Engineering a nanobody against a DUF169 domain-containing protein

The target was a DUF169 domain-containing protein from Bacillota.

Target sequence: MLTIKECNEYGRKLKELLLLRYEPIAMKLLENEEQVPEGAVRPKKDLGIHLALCQAFAMVRRQRTCLAMLKEDHWCVWPLISFGLVEIREGEDYYDKVVTANFVEDPEKAKEFFAKSYPRLEYGSYAGLVMAPLATAGFVPDLVLVYLRPAQLRSMLMSVKYKTGELLECKLDSVDSCVHSTIPVIKNGKYNVTVPDPGEYERGLTDEDEMIFSIPGNKLAELVEGLILIEKRGFGFKQLFMEMYTDFPRPLFYNDLFKMWRLDEGEIWKR

Starting nanobody, numbered sequentially along the chain: EVQLVESGGGLVQAGGSLRLSCVASGIISEDTVIAWYRQPPGNERDWVATIWGGMIAYADSVKGRFTVSRDNAKNTLYLQMNSLEPEDTATYYCWDASRNIWGQGTLVTVSS

Predicted structure:
Amino acid sequence: MLTIKECNEYGRKLKELLLLRYEPIAMKLLENEEQVPEGAVRPKKDLGIHLALCQAFAMVRRQRTCLAMLKEDHWCVWPLISFGLVEIREGEDYYDKVVTANFVEDPEKAKEFFAKSYPRLEYGSYAGLVMAPLATAGFVPDLVLVYLRPAQLRSMLMSVKYKTGELLECKLDSVDSCVHSTIPVIKNGKYNVTVPDPGEYERGLTDEDEMIFSIPGNKLAELVEGLILIEKRGFGFKQLFMEMYTDFPRPLFYNDLFKMWRLDEGEIWKR
Amino acid sequence: EVQLVESGGGLVQAGGSLRLSCVASGIISEDTVIAWYRQPPGNERDWVATIWGGMIAYADSVKGRFTVSRDNAKNTLYLQMNSLEPEDTATYYCWDASRNIWGQGTLVTVSS
């Protein structure tokens, strides 16, 4: 079981290994309001405002704020629904109006998408969430979000494959990235990749070249260890550069394969 | 190490105006969240206003009378207080919510 100190060290290590632009975000679900850590900022209570969850993510990763989001702190309806902070009742037509008008043309398909594919926690399971930079968080996270570029994502995927021997499978949506980056991970305990939605760009201060990588809290150590091991093997994020030569040196294990395939005859690769 | 220093407080008659300043010793960017608070004598601190980038929010008790502005070149926030009432008497603080840093406060006394 990870300690707070170990989690903080992994937060610093992630930034170092990947040259991350912003802080990895540690997140923990709260069962009740009494679990809000002392010093955590509450948008409504302390600042007189409501935040979209993507804005809260920006405040944490960019300004290093410890922030708690309970029911009254949210600007956006989708995290309220998805984190189970409000009850969804049969017969409410809000979903049809919103999804049909904006994101799915056919009302029946919109209804089916929301019912089958939209991730959410059971109503009443939690009171909200707390977030902080992973490097300074005062809690062991349930999940970690990392805003990163495709080249940094490549390194994350290399670590996943190195440690598990498996490819990562993700379902992509064009909207609601704050939901897709969090709820599926909480429910299934698997890594996830999410494309930032329009709200991320419009109000969440997300750069156009960023993606979101989600790490289950219990997989954090394994992921970071994989990154360290990949770096030791010469494939770390900082070790790759763009050069255009022919016949530059192969990774050493290629030589064994070329011998096996009898493609090393004539020594055309030795320049 | 950001430090915040408020100034501009003093004694003013009801209906008068004051302009408070909050000067930061470090860099304040457009995405820094800063709030003004006030603590009336013998009471807890009350939220007054928040500024984050172009967004400004005010407590109902001060809407239309108080205005927040920012001078990024000087790392300074201002609180323009107009139509002051005796109930506005308090020590006024600025708070960098992003870094959890408070200024030491400046006293405003509004006489009847």

All structures and binding effects described here were predicted by computation rather than measured.

1. Versus the starting design, which served as the first template, the D31N+W52Q variant was predicted to be a far weaker binder. In CDR1, Asp31 had formed a salt bridge with target Arg62 and a hydrogen bond with Gln63, whereas neutral Asn31 only rested against Leu205. In CDR2, Trp52 had covered target Leu51, Gln55 and Met59, but Gln52 found no lasting partner. Losing either the charge or the aromatic surface could have been costly, and the template was kept.

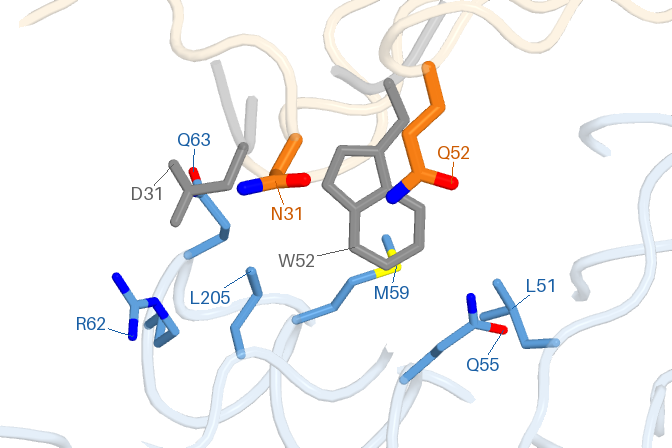
D31N+W52Q near target Leu51, Met59, Arg62 and Gln63, with old side chains in gray, new ones in orange and target residues in blue. The close-ups each come from a single predicted structure, whose polar contacts are dashed; the text goes by what most predictions agree on, which may be fewer bonds.

2. The binder was altered by D31E, and its predicted grip on the target tightened. Glu31 preserved the interactions with target Arg62 and Gln63 and also packed against Leu205. Its extra methylene probably supplied reach and nonpolar surface without sacrificing the charge. This variant became the template.

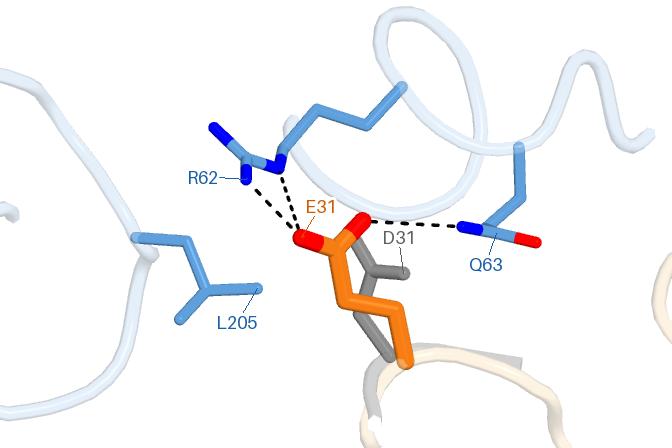
D31E beside target Arg62, Gln63 and Leu205.

3. After M55I, the binder showed approximate parity in computed affinity with the template. Met55 in CDR2 had lain against target Ile49, which the shorter, branched Ile55 only grazed. That hydrophobic contact apparently contributed little, and the mutation was not retained.

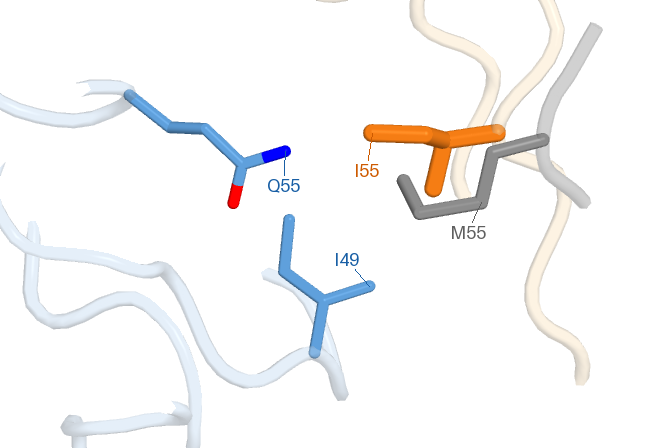
M55I with target Ile49 and Gln55.

4. Versus the template, the W52I+S98L variant was predicted to be the weaker binder and was set aside. Ile52 still met target Met59 but no longer reached Leu51, and binder Val33 lost contact with Met59. In CDR3, Leu98 kept the serine's packing on target Gln63 and its backbone hydrogen bond to Thr65, while adding packing on Thr65. The smaller surface at position 52 was a plausible cause, although bulk at 98 could also have contributed.

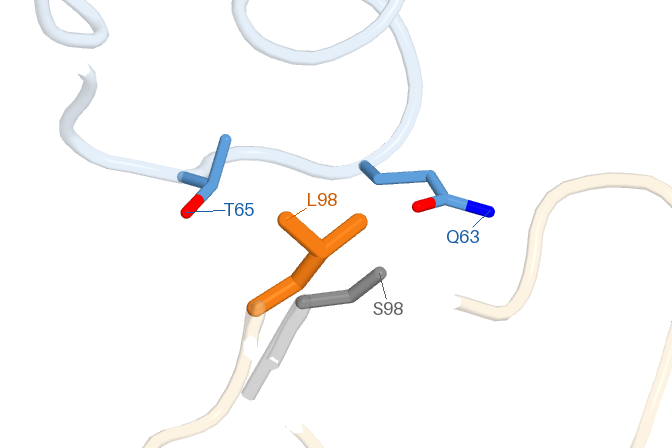
S98L beside target Gln63 and Thr65.

5. The binder received T32L+A97T, and its modelled grip loosened. Thr32 in CDR1 had brushed target Gln63, while Leu32 made no persistent contact. Ala97 in CDR3 had packed against target Leu47, but Thr97 only skimmed Val41, Leu47, Met59 and Thr65. Binder Trp52 and Ser98 gained contacts with Gln63, and Glu31 lost Leu205. A branched, polar residue may have suited this largely nonpolar spot poorly, though the mutations were not separated. Neither was kept.

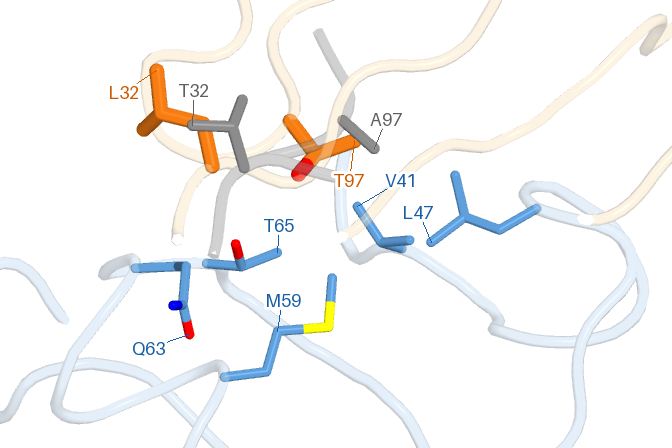
T32L+A97T with target Val41, Leu47, Met59, Gln63 and Thr65.

6. After A97M, the binder showed a loss in predicted affinity, so Ala97 stayed. Met97 extended the alanine's contact with target Leu47 to Val41, Met59 and Thr65. However, binder Glu31 lost Leu205, binder Val33 lost Met59, and the hydrogen bonds to target Gln63 rearranged. As with threonine, a larger side chain here seemed to unsettle neighboring contacts.

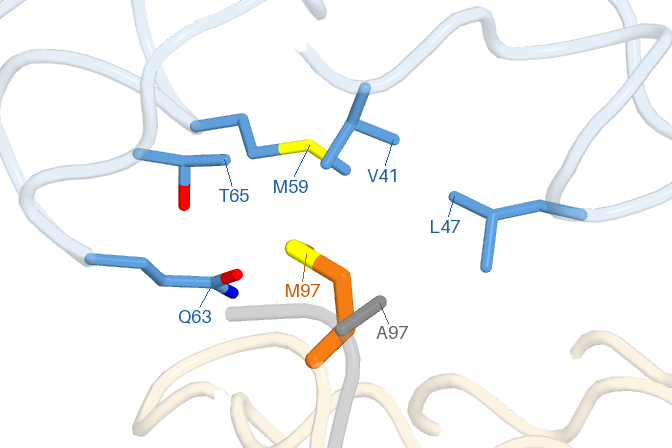
A97M among target Val41, Leu47, Met59, Gln63 and Thr65.

7. Versus the template, the M55I+S98G variant was predicted to be about as good a binder and was not adopted. Ile55 again lay only lightly against the target. Gly98 exchanged the serine's contacts with target Gln63 and Thr65 for glancing ones, and binder Glu31 stopped packing on Gln63. Since M55I alone had changed little, the serine side chain appeared dispensable.

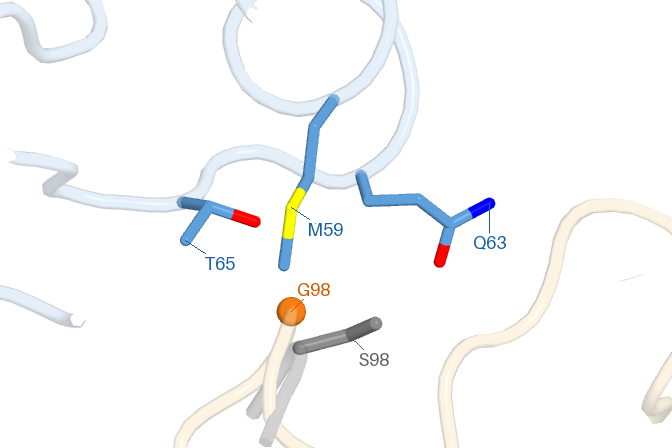
S98G near target Met59, Gln63 and Thr65.

8. The binder was altered by E31D+S98Y, and its predicted grip weakened sharply. No reliable bound arrangement emerged, so the new contacts could not be read. Asp31 had already paired with target Arg62 in the starting design, which made Tyr98 the likelier source of so large a loss. Its ring may have lacked room beside target Gln63 and Thr65. The template was unchanged.

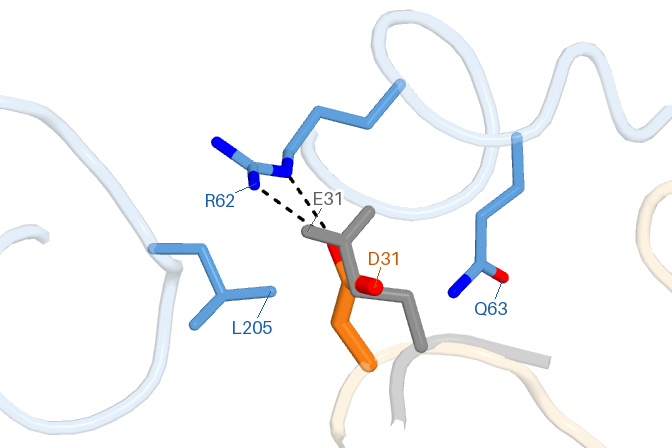
E31D with target Arg62, Gln63 and Leu205.

9. After A57I, computed affinity was roughly level with that of the template. Ala57 in CDR2 had just reached target Gly48 and Ile49, and Ile57 packed against Ile49. As at position 55, the extent of contact with this isoleucine seemed to matter little. Ala57 was retained.

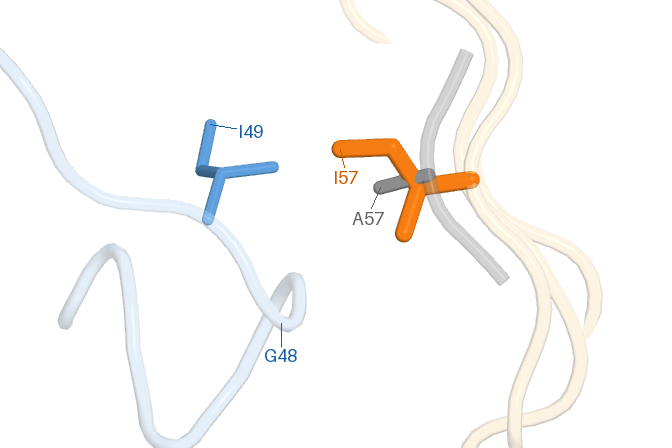
A57I beside target Gly48 and Ile49.

10. Versus the template, the T50Y+S98F variant was predicted to be a much weaker binder and was discarded. Thr50 in CDR2 had both packed against target Leu47 and hydrogen-bonded to its backbone, while Ser98 had adjoined target Gln63 and Thr65. The variant could not be placed with confidence. Either aromatic ring might have crowded a site previously filled by a small polar residue.

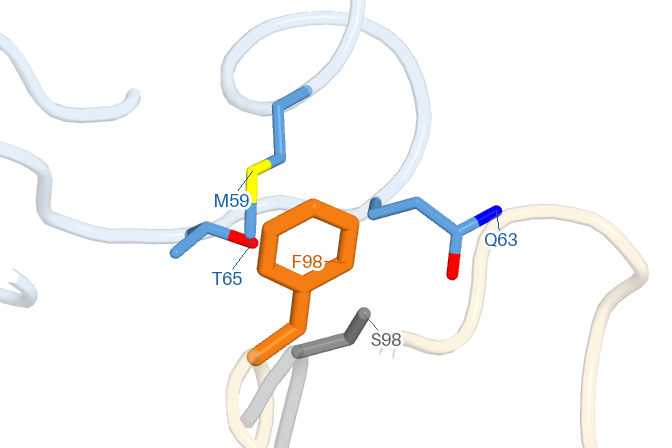
S98F, with the variant laid onto the template's pose, near target Met59, Gln63 and Thr65.

11. The binder received A35V+W95F, and its modelled grip loosened greatly, with no dependable binding geometry. Trp95 in CDR3 had spanned target Val41, Asp46 and Leu47, and Ala35 in CDR1 had sat at the edge of Leu47. A smaller ring at 95 or added bulk at 35 could have spoiled the fit around that leucine. Both original residues stayed.

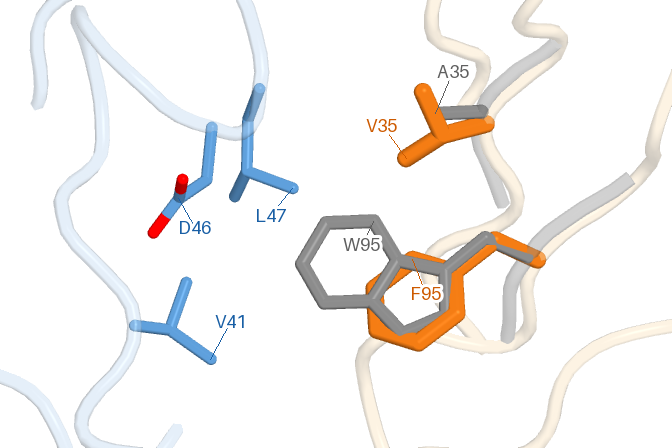
A35V+W95F with target Val41, Asp46 and Leu47.

12. After A35S+S98A, the binder showed a large loss in predicted affinity and was not carried forward. Ser35, like the alanine, made only faint contact around target Leu47. Ala98 still packed on target Gln63 but lacked the backbone hydrogen bond to Thr65. Binder Ala97 also lost its packing on Leu47, and Glu31 its packing on Gln63. Because glycine had been tolerated at 98, a hydroxyl near the nonpolar leucine was a reasonable suspect, though these modest contact changes did not fully explain the drop.

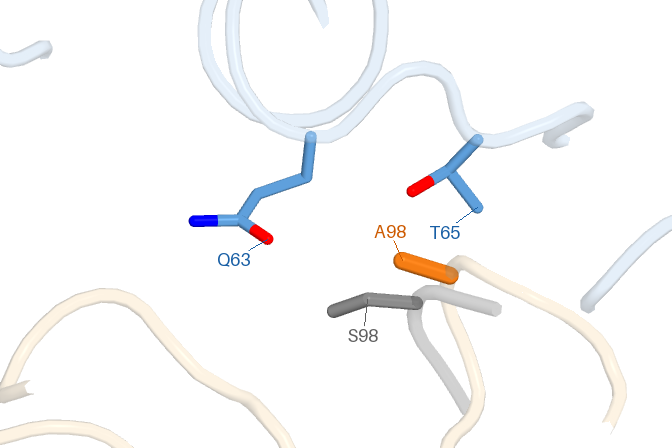
S98A beside target Gln63 and Thr65.

13. Versus the template, the E30S+S98G variant was predicted to be the stronger binder, and it became the new template. Neither Glu30 nor Ser30 in CDR1 made sustained contact with the target. Gly98 gave up packing on target Gln63 but kept the backbone hydrogen bond to Thr65. Binder Glu31 also stopped packing on Gln63 and now hydrogen-bonded to it through the backbone. S98G had seemed neutral in trial 7, so removal of the charge at 30 may have helped, but the contacts did not establish this.

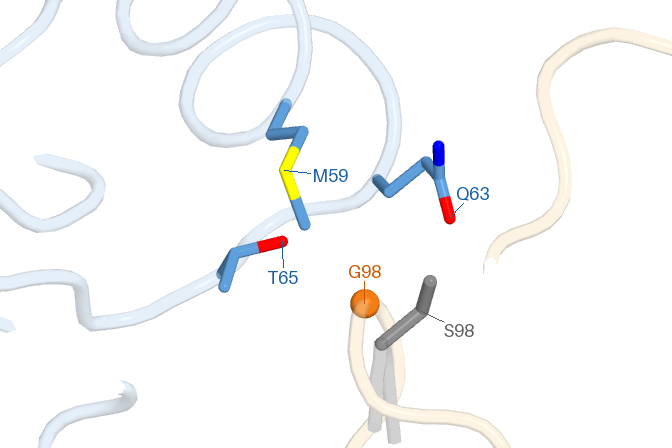
S98G with target Met59, Gln63 and Thr65.

14. The binder was altered by M55G+A57S, and its predicted grip stayed much as it was. Gly55 lost the methionine's contact with target Ile49, while Ser57 gained a hydrogen bond to the backbone of target Gly48. These effects may have cancelled, or both may have been small, as earlier trials at these positions suggested. The template was kept.

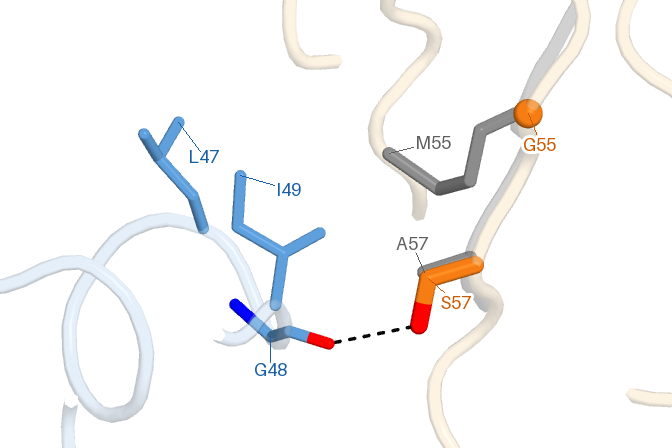
M55G+A57S near target Leu47, Gly48 and Ile49.

15. After W95M+G98R, computed affinity fell far below that of the template, and no trustworthy complex was obtained. Methionine removed the broad ring that had covered target Val41, Asp46 and Leu47. Arginine put bulk and positive charge where Gly98 had bonded to target Thr65, not far from target Arg62. Either could have disrupted the interface, and neither was retained.

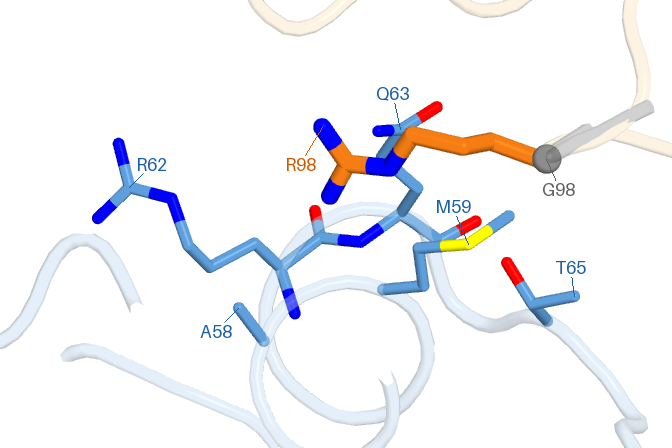
G98R, with the variant laid onto the template's pose, near target Ala58, Met59, Arg62, Gln63 and Thr65.

16. Versus the template, the G54E+I56L variant was predicted to be the stronger binder and was adopted. Neither CDR2 position engaged the target steadily before or after mutation, and binder Val33 lost its contact with target Met59. The contacts therefore did not explain the gain, which might have reflected loop shape or longer-range electrostatics.

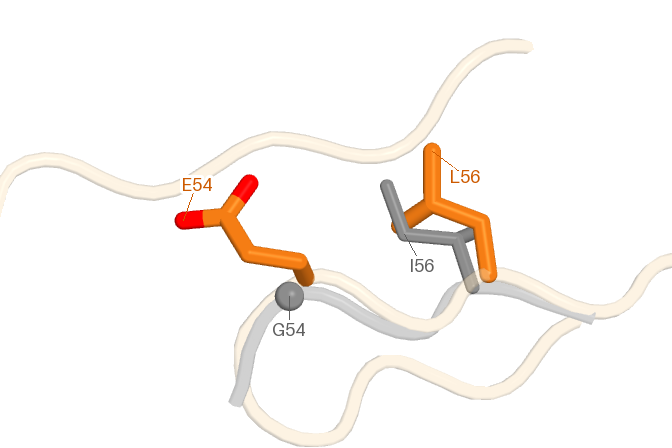
G54E+I56L, with no target residue close enough to be drawn.

The best design was that of trial 16, which carried E30S+D31E+G54E+I56L+S98G. It was predicted to bind far better than the starting nanobody, with a confidently modelled interface.

Final sequence: EVQLVESGGGLVQAGGSLRLSCVASGIISSETVIAWYRQPPGNERDWVATIWGEMLAYADSVKGRFTVSRDNAKNTLYLQMNSLEPEDTATYYCWDAGRNIWGQGTLVTVSS

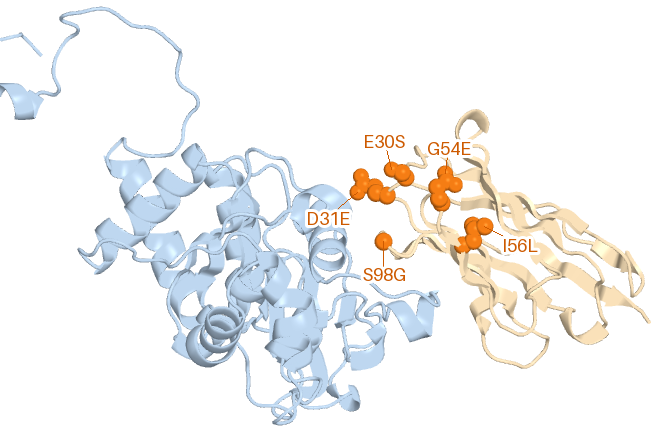
The final complex, with the target in pale blue, the binder in pale orange and side chains that differ from the start as orange spheres.

The predictions favored a binder that fitted closely around target Leu47, using Val33, Trp47, Thr50, Trp95 and a small Ala97. Binder Thr50 and Tyr37 added hydrogen bonds to the target backbone at Leu47 and Asp46, respectively, while Trp52 covered target Ile49, Leu51 and Met59. At position 31, glutamate was preferred, pairing with target Arg62 while reaching Leu205. Position 98 was best left as glycine or serine, with a backbone hydrogen bond to target Thr65. Positions 55 and 57 tolerated varied side chains, and the other retained mutations, at 30, 54 and 56, lay outside the steady contacts.

The predictions disfavored enlarging Ala97. They also went against variants that replaced Trp52, Trp95, Thr50 or Ala35, or that put a bulky residue at 98, although those mutations were tried in pairs and their individual costs remained uncertain.